The site on this target, an HPF/RaiA family ribosome-associated protein, poses a problem of charge. Aspartates and glutamates crowd its helices and loops, interspersed with small polar and nonpolar residues. Burying a carboxylate strips away its water, and a binder has to repay that cost. The starting design is an 89-residue helical minibinder.

Target sequence: MADITLTTAFSTVMGPDQEAIKRLLTETVEQIAQDDKSFTRAKLVFTESDERCGLTAELDGVKKEGVPLQLDLETLEDAQTAAGARAQLKEALRLYFRRVMGKP

Starting binder: SLSRAEIVENARVFLAGLPDRGLTPRKKRRRELVRAVVAGGGELPSAEESRRIYEAAGVDESEYPDPEALTARSVYRAVLIGARRRRAQ

Folding the sequences together gives this model.
Amino acid sequence: MADITLTTAFSTVMGPDQEAIKRLLTETVEQIAQDDKSFTRAKLVFTESDERCGLTAELDGVKKEGVPLQLDLETLEDAQTAAGARAQLKEALRLYFRRVMGKP
Amino acid sequence: SLSRAEIVENARVFLAGLPDRGLTPRKKRRRELVRAVVAGGGELPSAEESRRIYEAAGVDESEYPDPEALTARSVYRAVLIGARRRRAQ
Repeated sequence: MADITLTTAFSTVMGPDQEAIKRLLTETVEQIAQDDKSFTRAKLVFTESDERCGLTAELDGVKKEGVPLQLDLETLEDAQTAAGARAQLKEALRLYFRRVMGKP
Repeated sequence: SLSRAEIVENARVFLAGLPDRGLTPRKKRRRELVRAVVAGGGELPSAEESRRIYEAAGVDESEYPDPEALTARSVYRAVLIGARRRRAQ
């Protein structure tokens, strides 16, 4: 029951796809919070510009300065229906969150 | 609806905007799907051609419930991106 806030900005991706990506990210982060139990609040910023996708996170008030996590737009699209892509996305987010929180 | 010629031109503009290196496997798959549309005069690749493109990119088509729909959507988005870039030129 983590509190997830997702702020998004899109330049190239259009309407229904924007909503699908928002839902996917929120659900995936909720699952990570439930599985790992390492944070209860996440404030996420997702930016897509010319199909380049980046994400930053503040987890329980902890924010790491630096380069955003680079996400592959096609992986986000595939993850809507393909379990392998969904697992790849989840693992990328999980590893990034460990870096944000300073955990190995 | 877009003509075949417009589809091809938009697809060419989309392809011209791609980097030469550093594409992920799924971006390579999309690139090759769009290249096939250009070569085919604006038509989507056949099921057999699409399967070969997925496999060459290292993406297992059998993991996808509806790969034909995914391909159509992926190409359509590339065509729309190309159209947008043409308008901006």

All structures and binding effects here are computed estimates, untested by experiment. Each variant is built on, and compared with, the best design so far, called the working design.

## Variant 1: R26A

Incorporating R26A is predicted to reduce affinity. In the binder's second helix, R26 forms a salt bridge with target D78, hydrogen bonds to T75 and Q88, and packs against E74, D78 and A85. Alanine keeps only the E74 contact. New contacts elsewhere, including a bridge from binder R84 to target D50, apparently cannot compensate, and binder R85 now lies near the like-charged target R52.

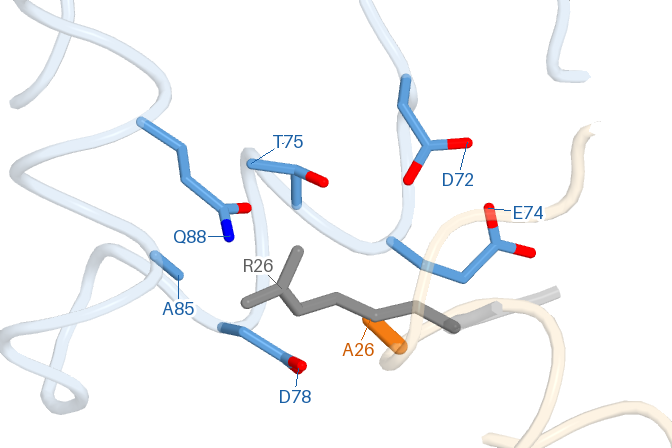
R26A near target E74, T75, D78 and Q88, with the old side chain gray, the new one orange and target residues blue. These views use one predicted model apiece and draw its polar contacts as dashes; the description keeps to bonds found in a majority of the models.

## Variant 2: L70F

In the modeled complex, the L70F variant binds far less favorably than the working design. L70, in the binder's fourth helix, only grazes target D78. Phenylalanine rests against target E77, while binder R26 loses its hydrogen bond to target T75. The ring may disturb the neighboring polar network.

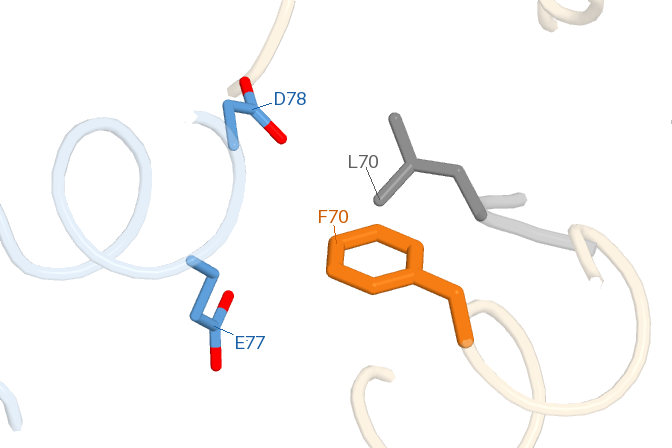
L70F beside target E77 and D78.

## Variant 3: K27R+P65L

Predicted binding strength for K27R+P65L is much lower than for the working design. Binder K27, in the second helix, bridges target D72 and E74, and the loop residue P65 sits against target T81. The variant has no reliable docking position. Arginine preserves charge but changes shape, and leucine frees a constrained backbone; either could be responsible.

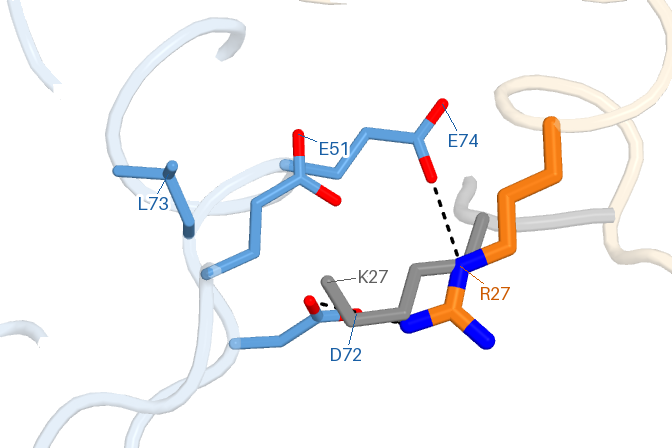
K27R with target E51, D72, L73 and E74.

## Variant 4: R77F

The expected effect of R77F on affinity is strongly detrimental. From the fourth helix, binder R77 forms salt bridges with both target D17 and E77. With phenylalanine, the complex cannot be modeled with confidence. A neutral ring would leave both carboxylates without this partner, a likely cause.

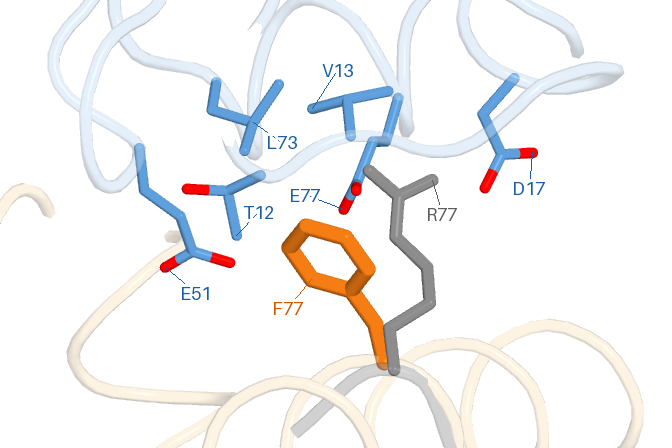
R77F overlaid on the working design's pose, near target D17 and E77.

## Variant 5: I81A

If I81A is introduced, binding is predicted to improve. Binder I81, in the fourth helix, presses against target T12 and E51, whereas alanine just brushes E51. Lost contacts do not by themselves explain a gain, but a bulky hydrocarbon may shield that carboxylate from water while offering nothing in return. I81A joins the working design.

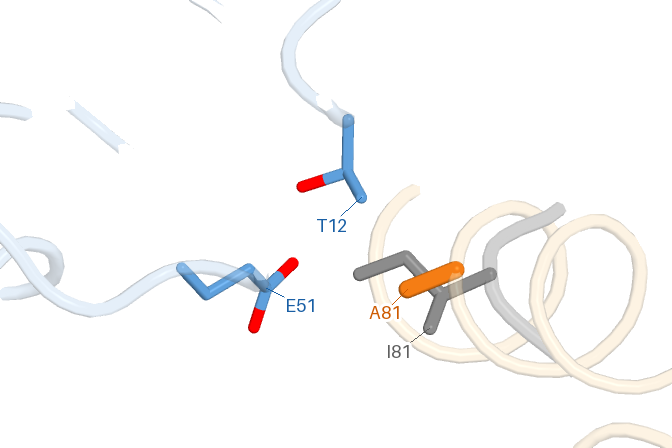
I81A beside target T12 and E51.

## Variant 6: P65Q

Incorporating P65Q is expected to reduce affinity sharply. The binder's proline lies against target T81, but glutamine finds no lasting contact, and binder K27 loses its bridge to target D72. That distant loss suggests the proline helps position the binder, perhaps by stiffening its loop.

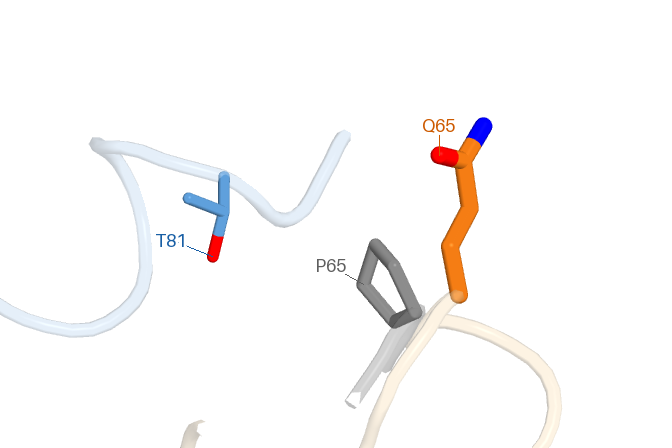
P65Q next to target T81.

## Variant 7: R85G

Modeled against the target, the R85G variant binds much less favorably than the working design. Binder R85, late in the fourth helix, pairs with D50 in a target loop. The variant settles into no trustworthy arrangement. Glycine removes the charge and also tends to loosen helices, and both may matter.

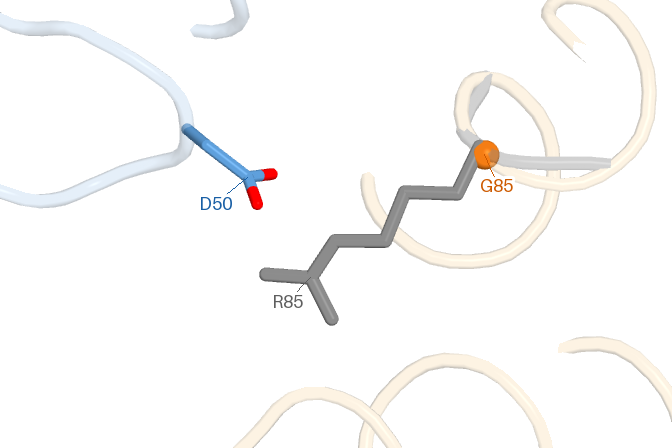
R85G superposed on the working design's pose, with target D50.

## Variant 8: E63L+R84L

Computed binding strength for E63L+R84L falls far below that of the working design. Binder loop residue E63 skims target A82 and G84, while R84, in the fourth helix, packs against target T12. The double leucine variant cannot be placed reliably. These modest contacts do not explain so large a loss, and neither substitution is isolated.

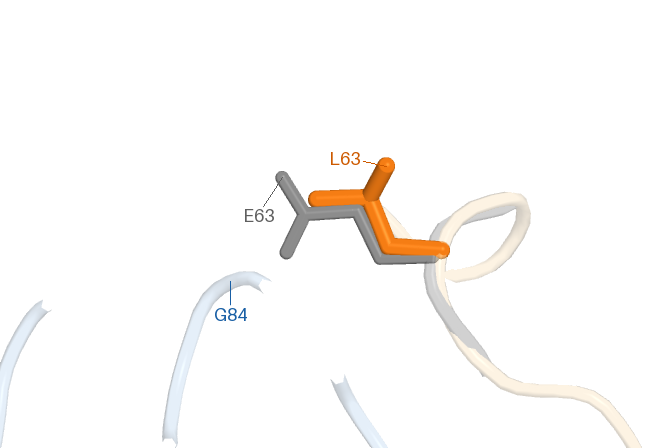
E63L overlaid on the working design's pose, near target G84.

## Variant 9: R29N

The predicted effect of R29N on affinity is severely detrimental. Binder R29, in the second helix, shares target D78 with binder R26, each making a salt bridge. With asparagine, the binding geometry becomes uncertain. A short, neutral amide probably cannot replace the long, charged guanidinium side chain.

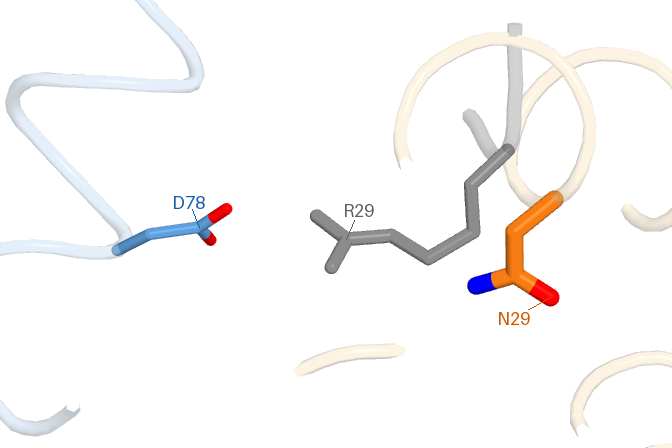
R29N opposite target D78.

## Variant 10: F14Y+Y64F

If F14Y+Y64F is introduced, binding is expected to weaken greatly. F14, in the binder's first helix, has only marginal contact with target E51. Binder loop residue Y64 hydrogen bonds to target D78 and packs against D78 and A82. No dependable complex emerges. Losing the Y64 hydroxyl is a plausible cause, but the hydroxyl added at position 14 could contribute.

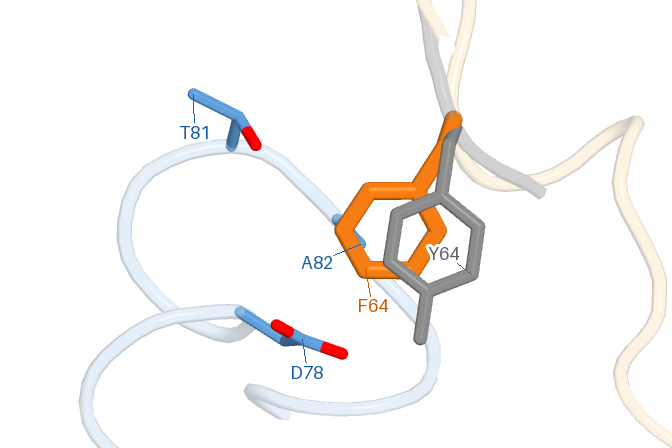
Y64F superposed on the working design's pose, with target D78, T81 and A82.

## Variant 11: R73E

Incorporating R73E is predicted to cut affinity steeply. In the working design, binder R73 reaches from the fourth helix to form a salt bridge with target D17. The glutamate variant has no well-defined position on the target, probably because charge reversal turns attraction into repulsion.

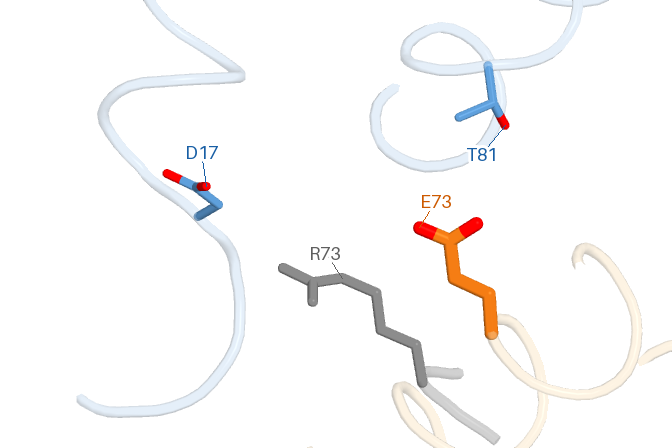
R73E with target D17 and T81.

## Variant 12: R29K

In the computed complex, the R29K variant binds far less favorably than the working design. Lysine retains the charge with which binder R29 bridges target D78, yet no convincing binding mode is found. Together with R29N, this suggests that the position needs arginine's reach or its flat array of hydrogen bond donors, beyond charge alone.

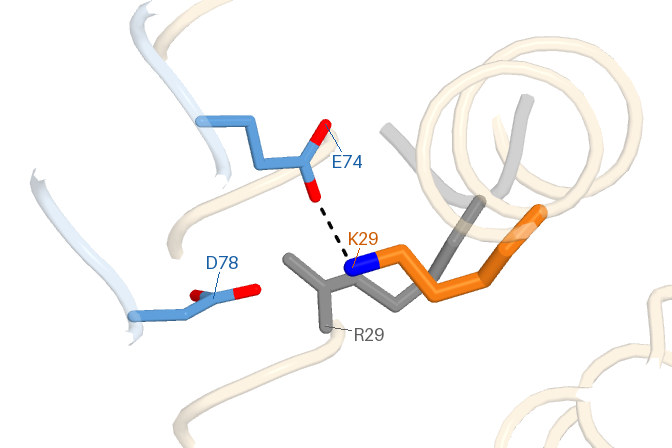
R29K near target E74 and D78.

## Variant 13: P65F

Predicted binding strength for P65F is lower than for the working design. Despite its size, phenylalanine makes only glancing contact with target T81, where the binder's proline packs. The penalty is milder than with glutamine, but both results fit a preference for proline's compact, rigid ring.

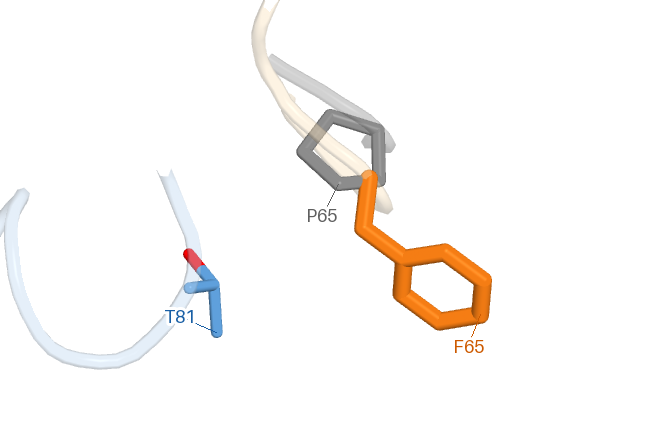
P65F beside target T81.

## Variant 14: R29A+R84A

The modeled effect of R29A+R84A on affinity is strongly detrimental. The alanines remove the side chains that bridge target D78 and pack against target T12, respectively, and the binder's placement becomes unreliable. The earlier variants at binder position 29 make R29A the likelier cause, though this pair cannot establish that.

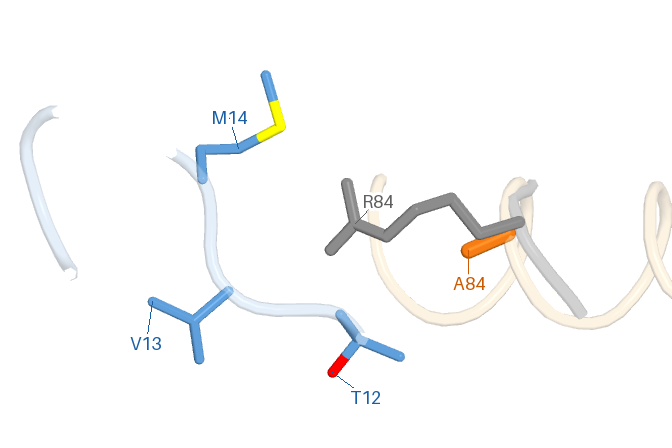
R84A overlaid on the working design's pose, with target T12, V13 and M14.

## Variant 15: R26K+R29A

If R26K+R29A is introduced, binding is predicted to weaken markedly. Both binder arginines bridge target D78, and R26 also hydrogen bonds to target T75 and Q88. The variant yields no credible complex. A lone lysine probably cannot sustain a network built on two guanidinium groups, although each substitution's share is unknown.

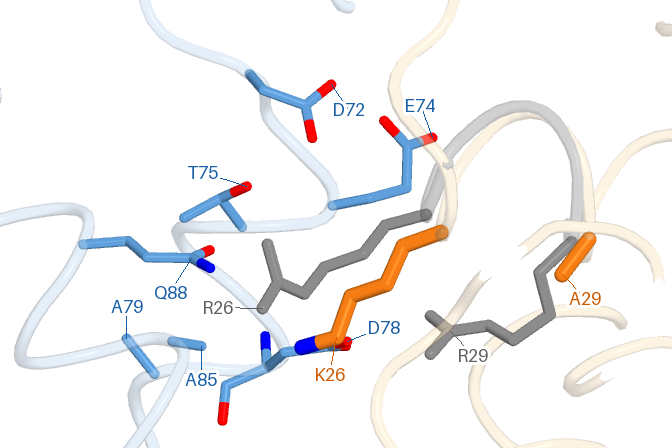
R26K+R29A superposed on the working design's pose, near target T75, D78 and Q88.

## Variant 16: R73E+R84F

Incorporating R73E+R84F is expected to reduce affinity substantially. The pair reverses the binder charge facing target D17 and replaces the arginine against target T12 with a ring. Docking is again uncertain. R73E does this on its own, so little can be inferred about phenylalanine except that it offers no rescue.

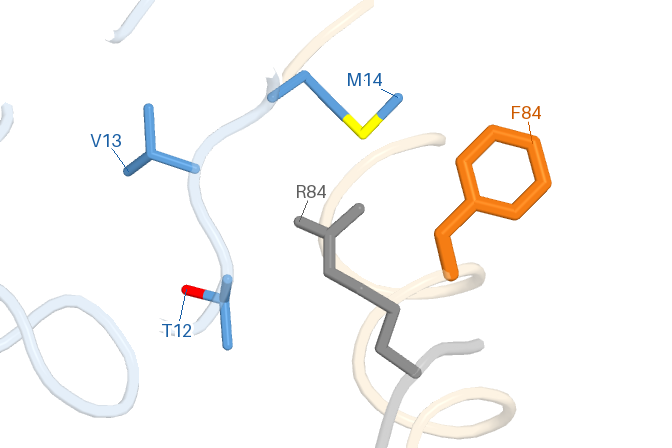
R84F overlaid on the working design's pose, beside target T12, V13 and M14.

## Variant 17: E63F+R85K

In the model, the E63F+R85K variant binds much less favorably than the working design. Binder E63 lightly contacts target A82 and G84, and binder R85 bridges target D50. The variant lacks a dependable orientation. Lysine may be a poor stand-in for arginine, or the ring may not suit the loop; the two are not separated.

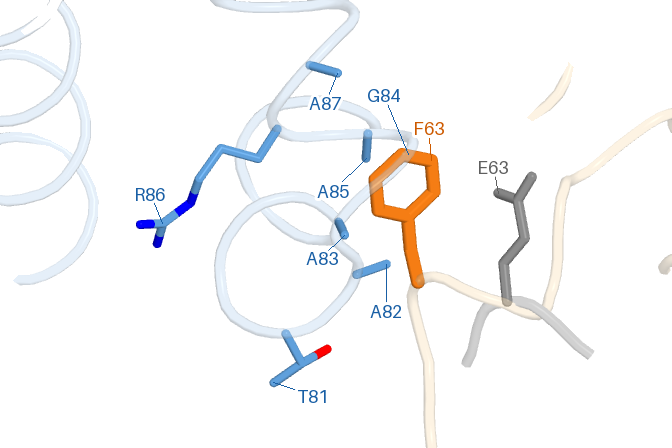
E63F superposed on the working design's pose, along target T81 to A87.

## Variant 18: A81R+R84V

Predicted binding strength for A81R+R84V is higher than for the working design. Where binder A81 merely brushed target E51, arginine forms salt bridges with E48, D50 and E51, hydrogen bonds to S11, and packs against V13 and D50. Binder position 84 trades packing on target T12 for a light touch on V13, and binder R26 stops packing against target T75.

The new bridges are the likely source of the gain, though valine's contribution is not isolated. Position 81 evidently has room for a large side chain, which suggests that isoleucine's drawback was its nonpolar character. Both substitutions are kept.

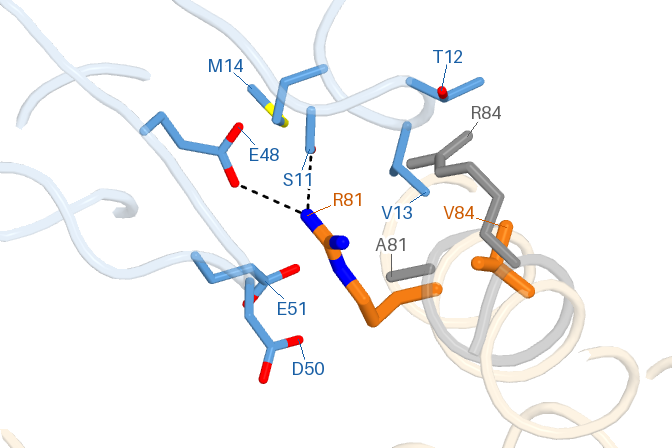
A81R+R84V with target S11, V13, E48, D50 and E51.

## The final design

Variant 18 is the best overall, differing from the start by I81R+R84V. It is predicted to bind far better than the starting design, and its interface is modeled with confidence.

Final binder: SLSRAEIVENARVFLAGLPDRGLTPRKKRRRELVRAVVAGGGELPSAEESRRIYEAAGVDESEYPDPEALTARSVYRAVLRGAVRRRAQ

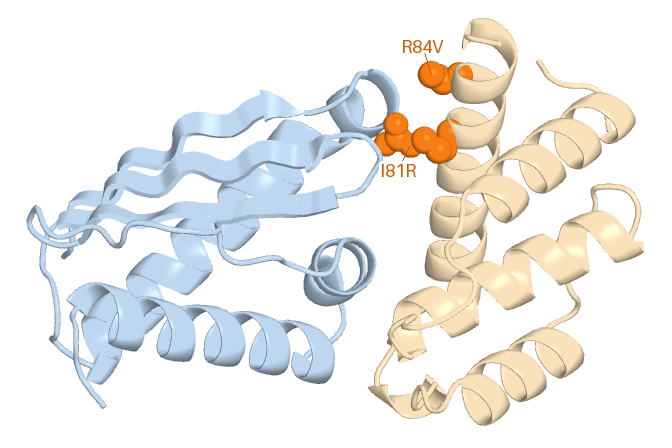
The final complex, with the target pale blue, the binder pale orange and side chains that differ from the start as orange spheres.

## What this target wants

The predictions favor arginines aimed at clustered carboxylates. Binder R26 and R29 converge on target D78, R77 spans target D17 and E77, and R81 and R85 engage the target's E48, D50 and E51 patch. Binder K27 and R30 add bridges to target E74, with R30 also reaching E51, while binder T24 hydrogen bonds to target D72. These supporting positions are not tested individually.

Around the charges, the models favor a closely fitting rim: binder Y64 offering a hydroxyl to target D78, P65 against target T81, and leucine over phenylalanine at position 70. Binder position 84 accepts valine, at least alongside R81.

The predictions argue against nonpolar bulk facing the acids at binder positions 77 and 81, a negative charge at 73, glycine at 85, and replacing the proline at 65. Even lysine for arginine is disfavored at 29, so a charged side chain appears to need the right reach and hydrogen bonding geometry as well.